# Designing a minibinder for a DUF2958 domain-containing protein

The target is a DUF2958 domain-containing protein from Pseudomonadota.

Target sequence: MKKTNTCARLSIEAFSALFELRSFINQSQKKVLALLMKGEEAEFFMNQLIALEKLVSSMPVTYQQDGKGDAAVVYLHYFAGGSDWYITEKDMAGGVAQAYGLAILNGDLEMAEMGYISIAELTQCGVEIDLYFKPCTLGQIKKTRGLLLEI

Starting binder sequence: MKKELEELEFLKKELKYLRDRARDRLETGGLTFEEVEEFMSRFLELYSKFEEMEKRYKNEVKDDEVKKLIKEIEKILEELNQLFKKFAKEER

This is the structural model for those sequences.
């Protein structure tokens, strides 16, 4: 009984990536992803998880983007309902307790603010990580969301 | 408390068995990629059960005996992940 070594190797790498990301992805989403990696679009989701793990592993930690303003890069996007969290830095100690980024709650652009974001709380509340998000600058996020005004 | 410990002990035994089998097979060089996928599938199944137990027994986690068992399970989970990462790096 044989499968191509490339397919099996990709599967092993993707499942390991999912485990490495276990603190960044809520439990329900991890279960769905494990199933999707065995379905008809398995290779797509495997590659997405492998790429996401590499991104999370290499992204800056809190304070490493201080002073960049709108040139700071957003690496992760979390969402639930009308709320969005755009993460620029992960926590220095463990990656999830005190990350940093832009929070837009219930689409309220006037109350949108930069600050500490607990990824741990997001995942505990079932907030989903956006698998289709591609890193871009905070300025691009603000322009897209209509937060153009203050630099 | 005894029920929580029995369930965690059973999970620990399942994980130790999986780890020991995976280590033995990887070290003797007899595994196919399909067999490794089966090990990975079982690994993730057991990890999912562990997460469910942690969530269900959240208040009991403060008991010293439960804490110790959870730490032992977390160590075995990490050992399994490292074994599979090593296998993926060494294969073509």
């Amino acid at each position: 009984m044989k499968k191509t070594n490339t397919c099996a190797r990709l599967s092993i790498e993707a499942f390991s990536a999912l485990f490495e990301l276990r603190s960044f992805i809520n439990q329900s989403q991890k279960k769905v992803l494990a199933l999707l990696m065995k379905g008809e679009e398995a290779e797509f989701f495997m590659n997405q998880l492998i790429a996401l793990e590499k991104l999370v592993s290499s992204m800056p930690v809190t304070y490493q983007q201080d002073g960049k303003g709108d040139a700071a890069v957003v690496y992760l996007h979390y969402f639930a309902g009308g709320s969005d969290w755009y993460i620029t830095e992960k926590d220095m100690a463990g990656g999830v307790a005190q990350a940093y980024g832009l929070a837009i709650l219930n689409g309220d652009l006037e109350m949108a603010e930069m600050g500490y974001i607990s990824i741990a709380e997001l995942t505990q509340c079932g907030v989903e990580i956006d698998l289709y998000f591609k890193p871009c600058t905070l300025g691009q996020i603000k322009k897209t969301r209509g937060l153009l005004l203050e630099i | 408390m005894k029920k929580e410990l029995e369930e965690l002990e059973f999970l620990k035994k399942e994980l130790k068995y999986l780890r020991d089998r995976a280590r033995d097979r990887l070290e003797t060089g007899g595994l196919t990629f399909e067999e490794v996928e089966e090990f990975m599938s079982r690994f993730l199944e057991l990890y999912s059960k562990f997460e469910e137990m942690e969530k269900r027994y959240k208040n009991e986690v403060k008991d010293d005996e439960v804490k110790k068992l959870i730490k032992e399970i977390e160590k075995i989970l990490e050992e399994l992940n490292q074994l599979f990462k090593k296998f993926a790096k060494e294969e073509r």

All structures and outcomes here are computed predictions, with no experimental measurement behind them.

## Charged positions on the binder's helices

Problem: With the starting binder as the baseline, what does E34S/K85Q do across helices 2 and 3?

Solution: The modelled interface deteriorates. Binder K85 forms a salt bridge with target E20, whereas neutral Q85 rests against target S16 and hydrogen-bonds to it. Binder E34 only grazes target M1, and S34 finds no stable partner. The lost charge pair is the likelier cause, though the substitutions are not tested separately.

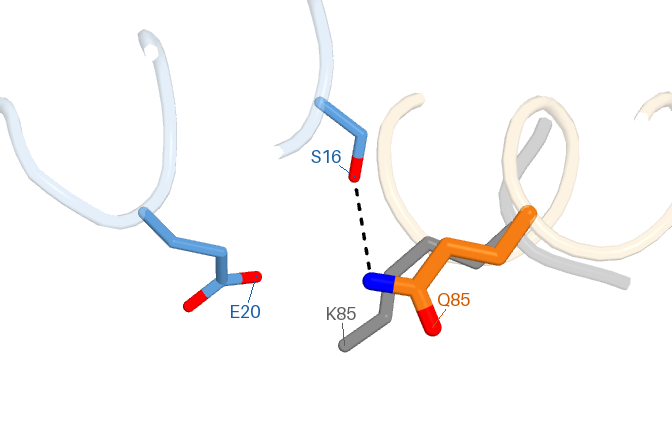
K85Q near target S16 and E20, with the old side chain gray, the new one orange and target residues blue. Each close-up shows one of several predicted models, with close polar atoms joined by dashes; only those that persist from model to model count as bonds in the text.

Problem: How does E34K/E51K, which reverses two charges on helix 2, fare?

Solution: It scores far below the baseline. Binder E51 originally lies against target Q27 and pairs with target K30, so a lysine here may turn attraction into repulsion. However, the variant cannot be placed reliably on the target, leaving its contacts unknown, and E34K may share the blame.

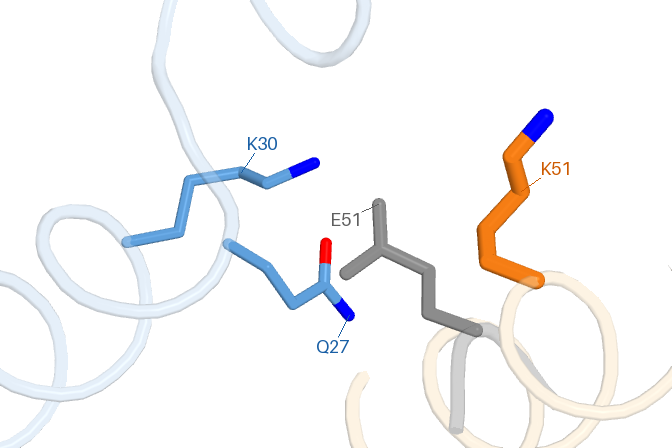
E51K with target Q27 and K30.

## Facing the target's N-terminal stretch

Problem: What follows from adding a hydroxyl on helix 2 with F33Y?

Solution: The variant scores about level with the baseline. Binder Y33 keeps phenylalanine's contacts with target N5 and A8, reaches target T4 and hydrogen-bonds to N5. The new bond may merely replace bonds to water, and the baseline keeps F33.

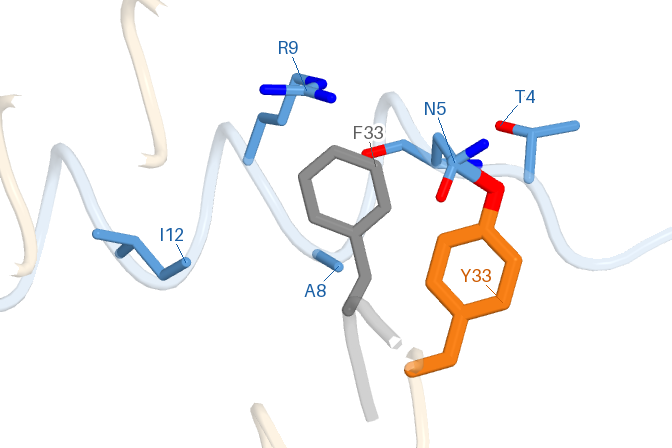
F33Y beside target T4, N5, A8, R9 and I12.

Problem: And if F33P puts proline at the same position?

Solution: Again the modelled interface is essentially unchanged. Binder P33 touches target T4 in place of N5 and A8. Since phenylalanine, tyrosine and proline fare alike, an aromatic ring seems optional here. F33 stays.

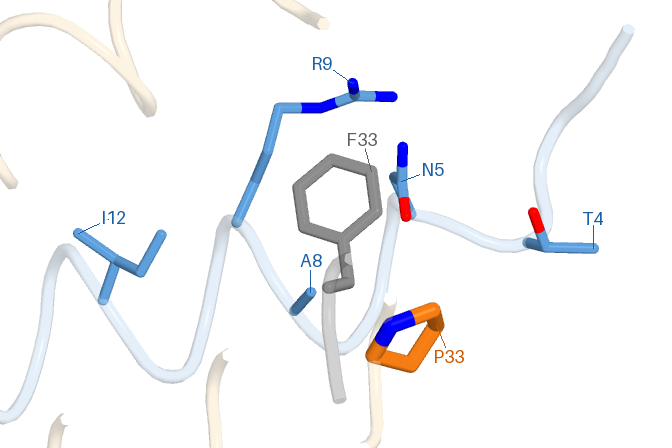
F33P beside target T4, N5, A8, R9 and I12.

Problem: How does F84Y, on helix 3, compare?

Solution: This variant scores below the baseline. Either ring only brushes target I12, while binder M40 and K85 gain packing against target I12 and E20, respectively. These contacts do not explain the decline.

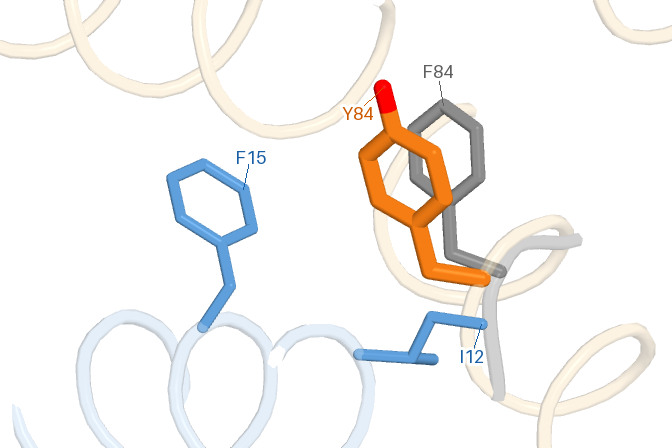
F84Y near target I12 and F15.

Problem: What does R92D do at the binder's C-terminal tail?

Solution: The modelled interface holds steady. Binder R92 skims target N5 and R9, and D92 skims only R9. Aspartate could attract that arginine, but the contact is probably too marginal to matter. The starting binder remains the baseline.

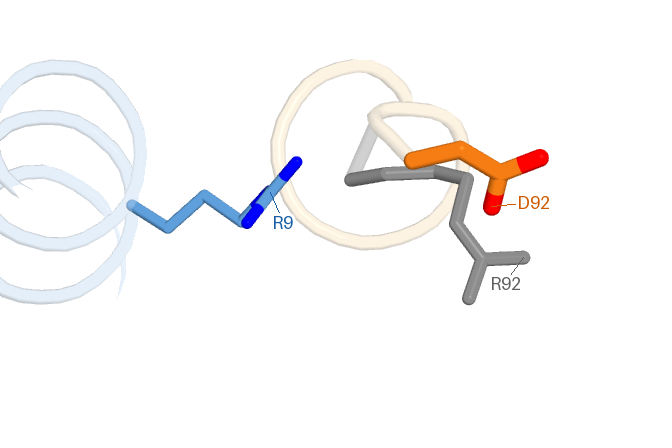
R92D with target R9.

## Around target F15, F19 and E20

Problem: What happens when Y47F removes a hydroxyl from helix 2?

Solution: The modelled interface improves, and Y47F joins the baseline. Both rings sit against target F19 and R22, and binder M40 gains contact with target I12. Phenylalanine may better suit the nonpolar surface offered by F19 and the carbon chain of R22, where a hydroxyl could be costly to bury.

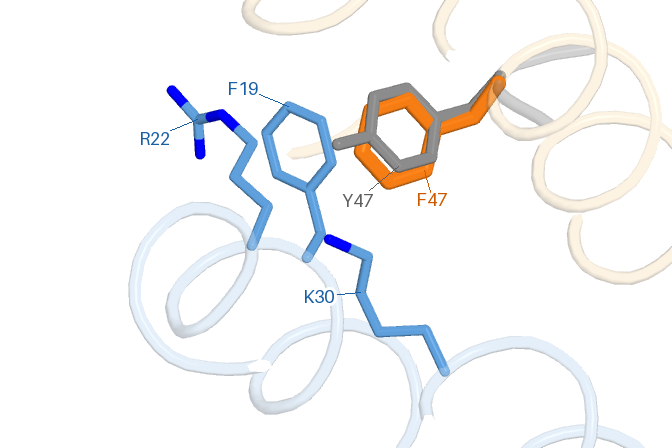
Y47F among target F19, R22 and K30.

Problem: How does this baseline respond to K85Y on helix 3?

Solution: The modelled interface deteriorates sharply. Binder Y85 hardly reaches target S16, and the salt bridge to target E20 disappears, as does one between binder E37 and target K3. Both variants that replace K85 lose ground, suggesting that a positive charge opposite E20 matters.

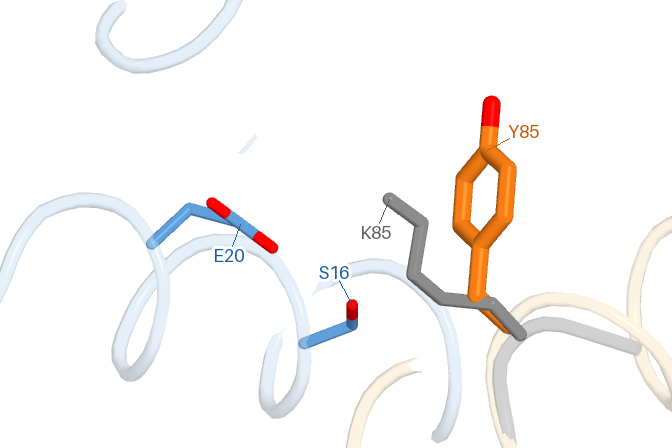
K85Y near target S16 and E20.

Problem: What comes of enlarging a helix 3 side chain with L77F?

Solution: It scores on a par with the baseline, so L77 stays. Leucine and phenylalanine both lean on target F19, and the ring finds no extra partner. Binder E37 loses its bridge to target K3 and binder M40 its contact with target I12, which suggests that neither interaction is decisive.

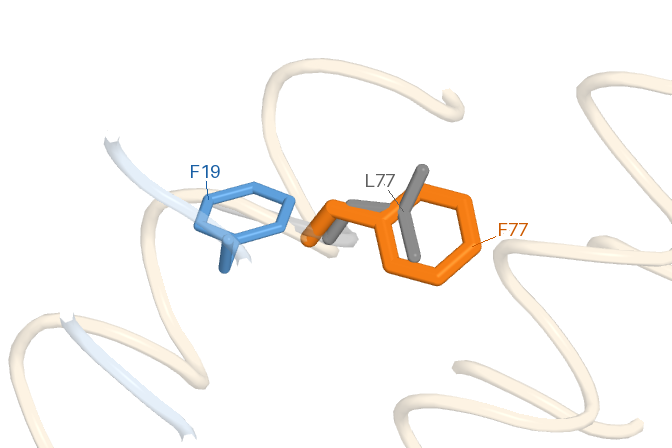
L77F beside target F19.

Problem: Where does N81H, one turn further along helix 3, score?

Solution: Below the baseline. Binder N81 hydrogen-bonds to target S16 and E20 while touching target F19. H81 packs against all three but keeps only the bond to S16. Binder E37 also loses its bridge to target K3, and binder E78 no longer sits near the like charge of target E20. Asparagine's compact amide probably serves its two polar partners better than a bulkier ring can.

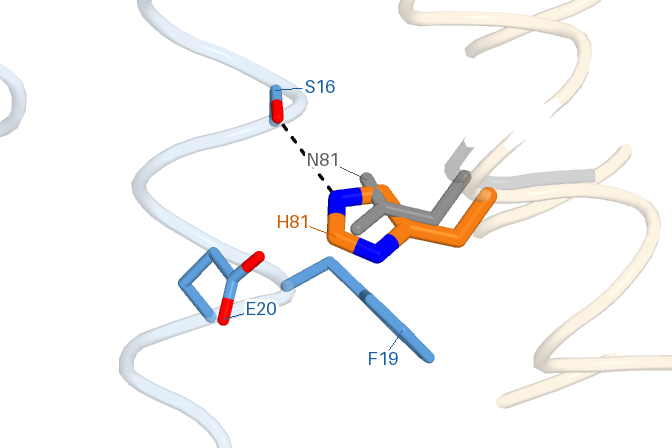
N81H among target S16, F19 and E20.

Problem: What is the effect of L44F on helix 2?

Solution: The variant scores above the baseline and replaces it, carrying Y47F along. Binder L44 contacts only target F15, whereas F44 spans target F15, L18 and F19. The broader ring appears to cover this hydrophobic patch more fully, and the gain comes even though binder M40 loses contact with target I12.

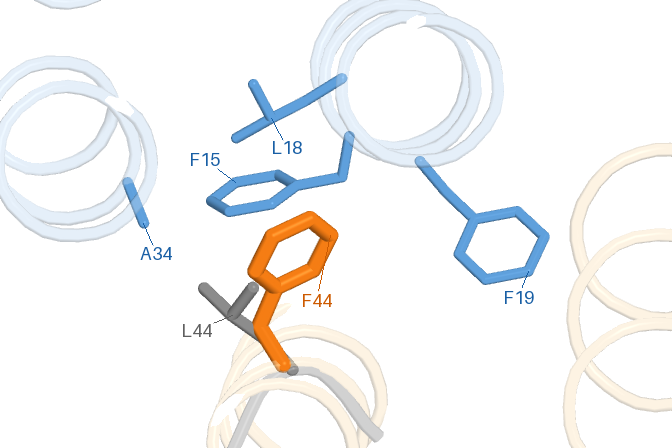
L44F with target F15, L18, F19 and A34.

Problem: How does S41I/F43M fare on the same helix?

Solution: The modelled interface improves, and both substitutions enter the baseline. Binder I41 trades serine's hydrogen bond to target K38 for packing against target F15 and K38, while M43 keeps phenylalanine's contact with target F19. Isoleucine plausibly extends the hydrophobic cover, but neither substitution can be credited alone.

Other contacts shift too. Binder E34 and E37 settle against target A8, binder F33 exchanges target K3 for R9, and binder F87 loses its packing against target I12.

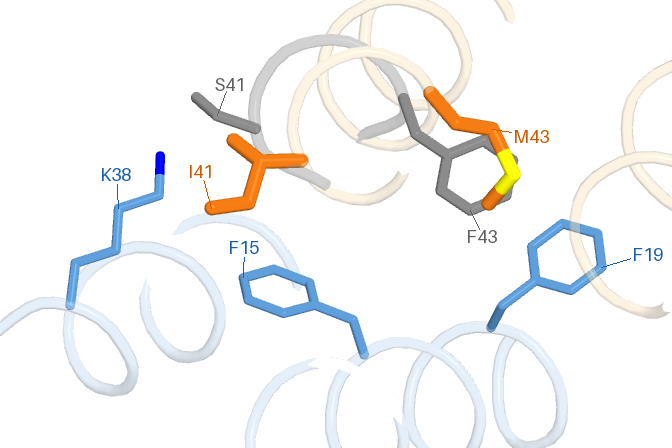
S41I/F43M near target F15, F19 and K38.

## Along the target helix from A8 to R22

Problem: What does trimming a helix 2 side chain with E37A do?

Solution: The variant roughly ties with the baseline and is not adopted. Binder E37 by now lies against target A8, S11 and I12 and hydrogen-bonds to S11. Alanine retains only I12, and binder I41 loses contact with target K38. Glutamate's extra contacts seem to add little, perhaps because partly burying its charge offsets them.

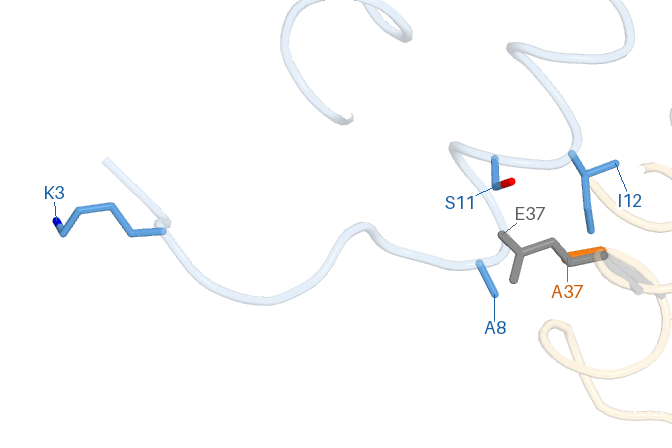
E37A beside target K3, A8, S11 and I12.

Problem: What if an acidic side chain on helix 3 is shortened as well, in E37A/E78D?

Solution: The modelled interface stays much the same. Binder A37 again touches only target I12, and binder I41 again loses target K38. Binder D78 preserves the salt bridge to target R22 without glutamate's closeness to target E20. As E37A alone is also neutral, easing that possible repulsion appears to bring little. Neither substitution is kept.

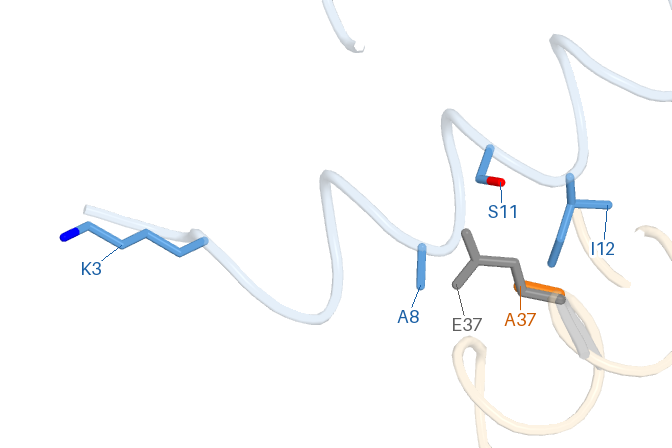
E37A from the E37A/E78D variant, with target K3, A8, S11 and I12.

Problem: How does R92S, a small neutral residue in the tail, compare?

Solution: It scores about even with the baseline. Binder R92 now holds its positive charge near target R9, while S92 simply rests against that residue. Neither serine nor the earlier aspartate makes a clear difference, possibly because a flexible tail contributes little. R92 remains.

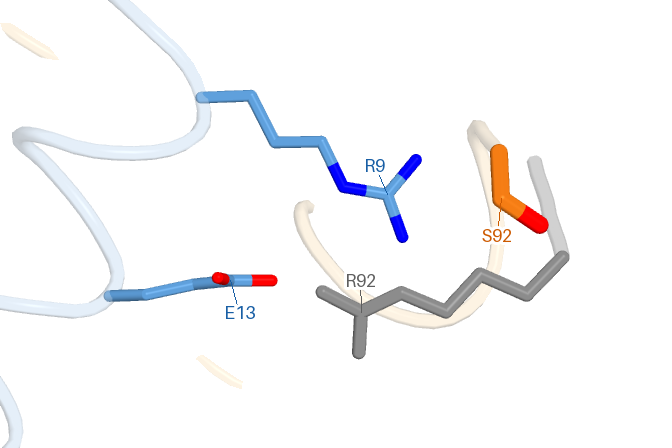
R92S near target R9 and E13.

## The whole interface

The best design carries S41I/F43M/L44F/Y47F. It scores far above the starting binder, and its interface is predicted with confidence.

Final binder sequence: MKKELEELEFLKKELKYLRDRARDRLETGGLTFEEVEEFMIRMFELFSKFEEMEKRYKNEVKDDEVKKLIKEIEKILEELNQLFKKFAKEER

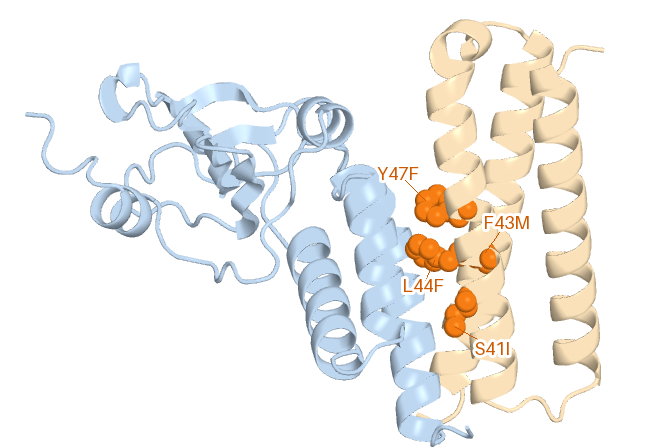
The final complex, with the target pale blue, the binder pale orange and the side chains of S41I/F43M/L44F/Y47F as orange spheres.

The predictions favor hydrophobic cover over target F15, L18 and F19. Phenylalanine at binder positions 44 and 47 helps in individual substitutions, and I41 and M43 help as a pair. Binder M40 and L77 complete this surface, though a ring at 77 adds nothing evident.

Around that patch, the predictions favor matched polar partners: a small amide at binder 81 for target S16 and E20, a positive charge at binder 85 for target E20, and probably an acid at binder 51 for target K30. Binder E52, E78 and E91 also form modelled salt bridges with target K31, R22 and R9, respectively.

Binder positions 33, 37, 78 and 92 tolerate the substitutions tried without predicted benefit. The changes to avoid are K85Y and E34K/E51K above all, followed by N81H, F84Y and E34S/K85Q.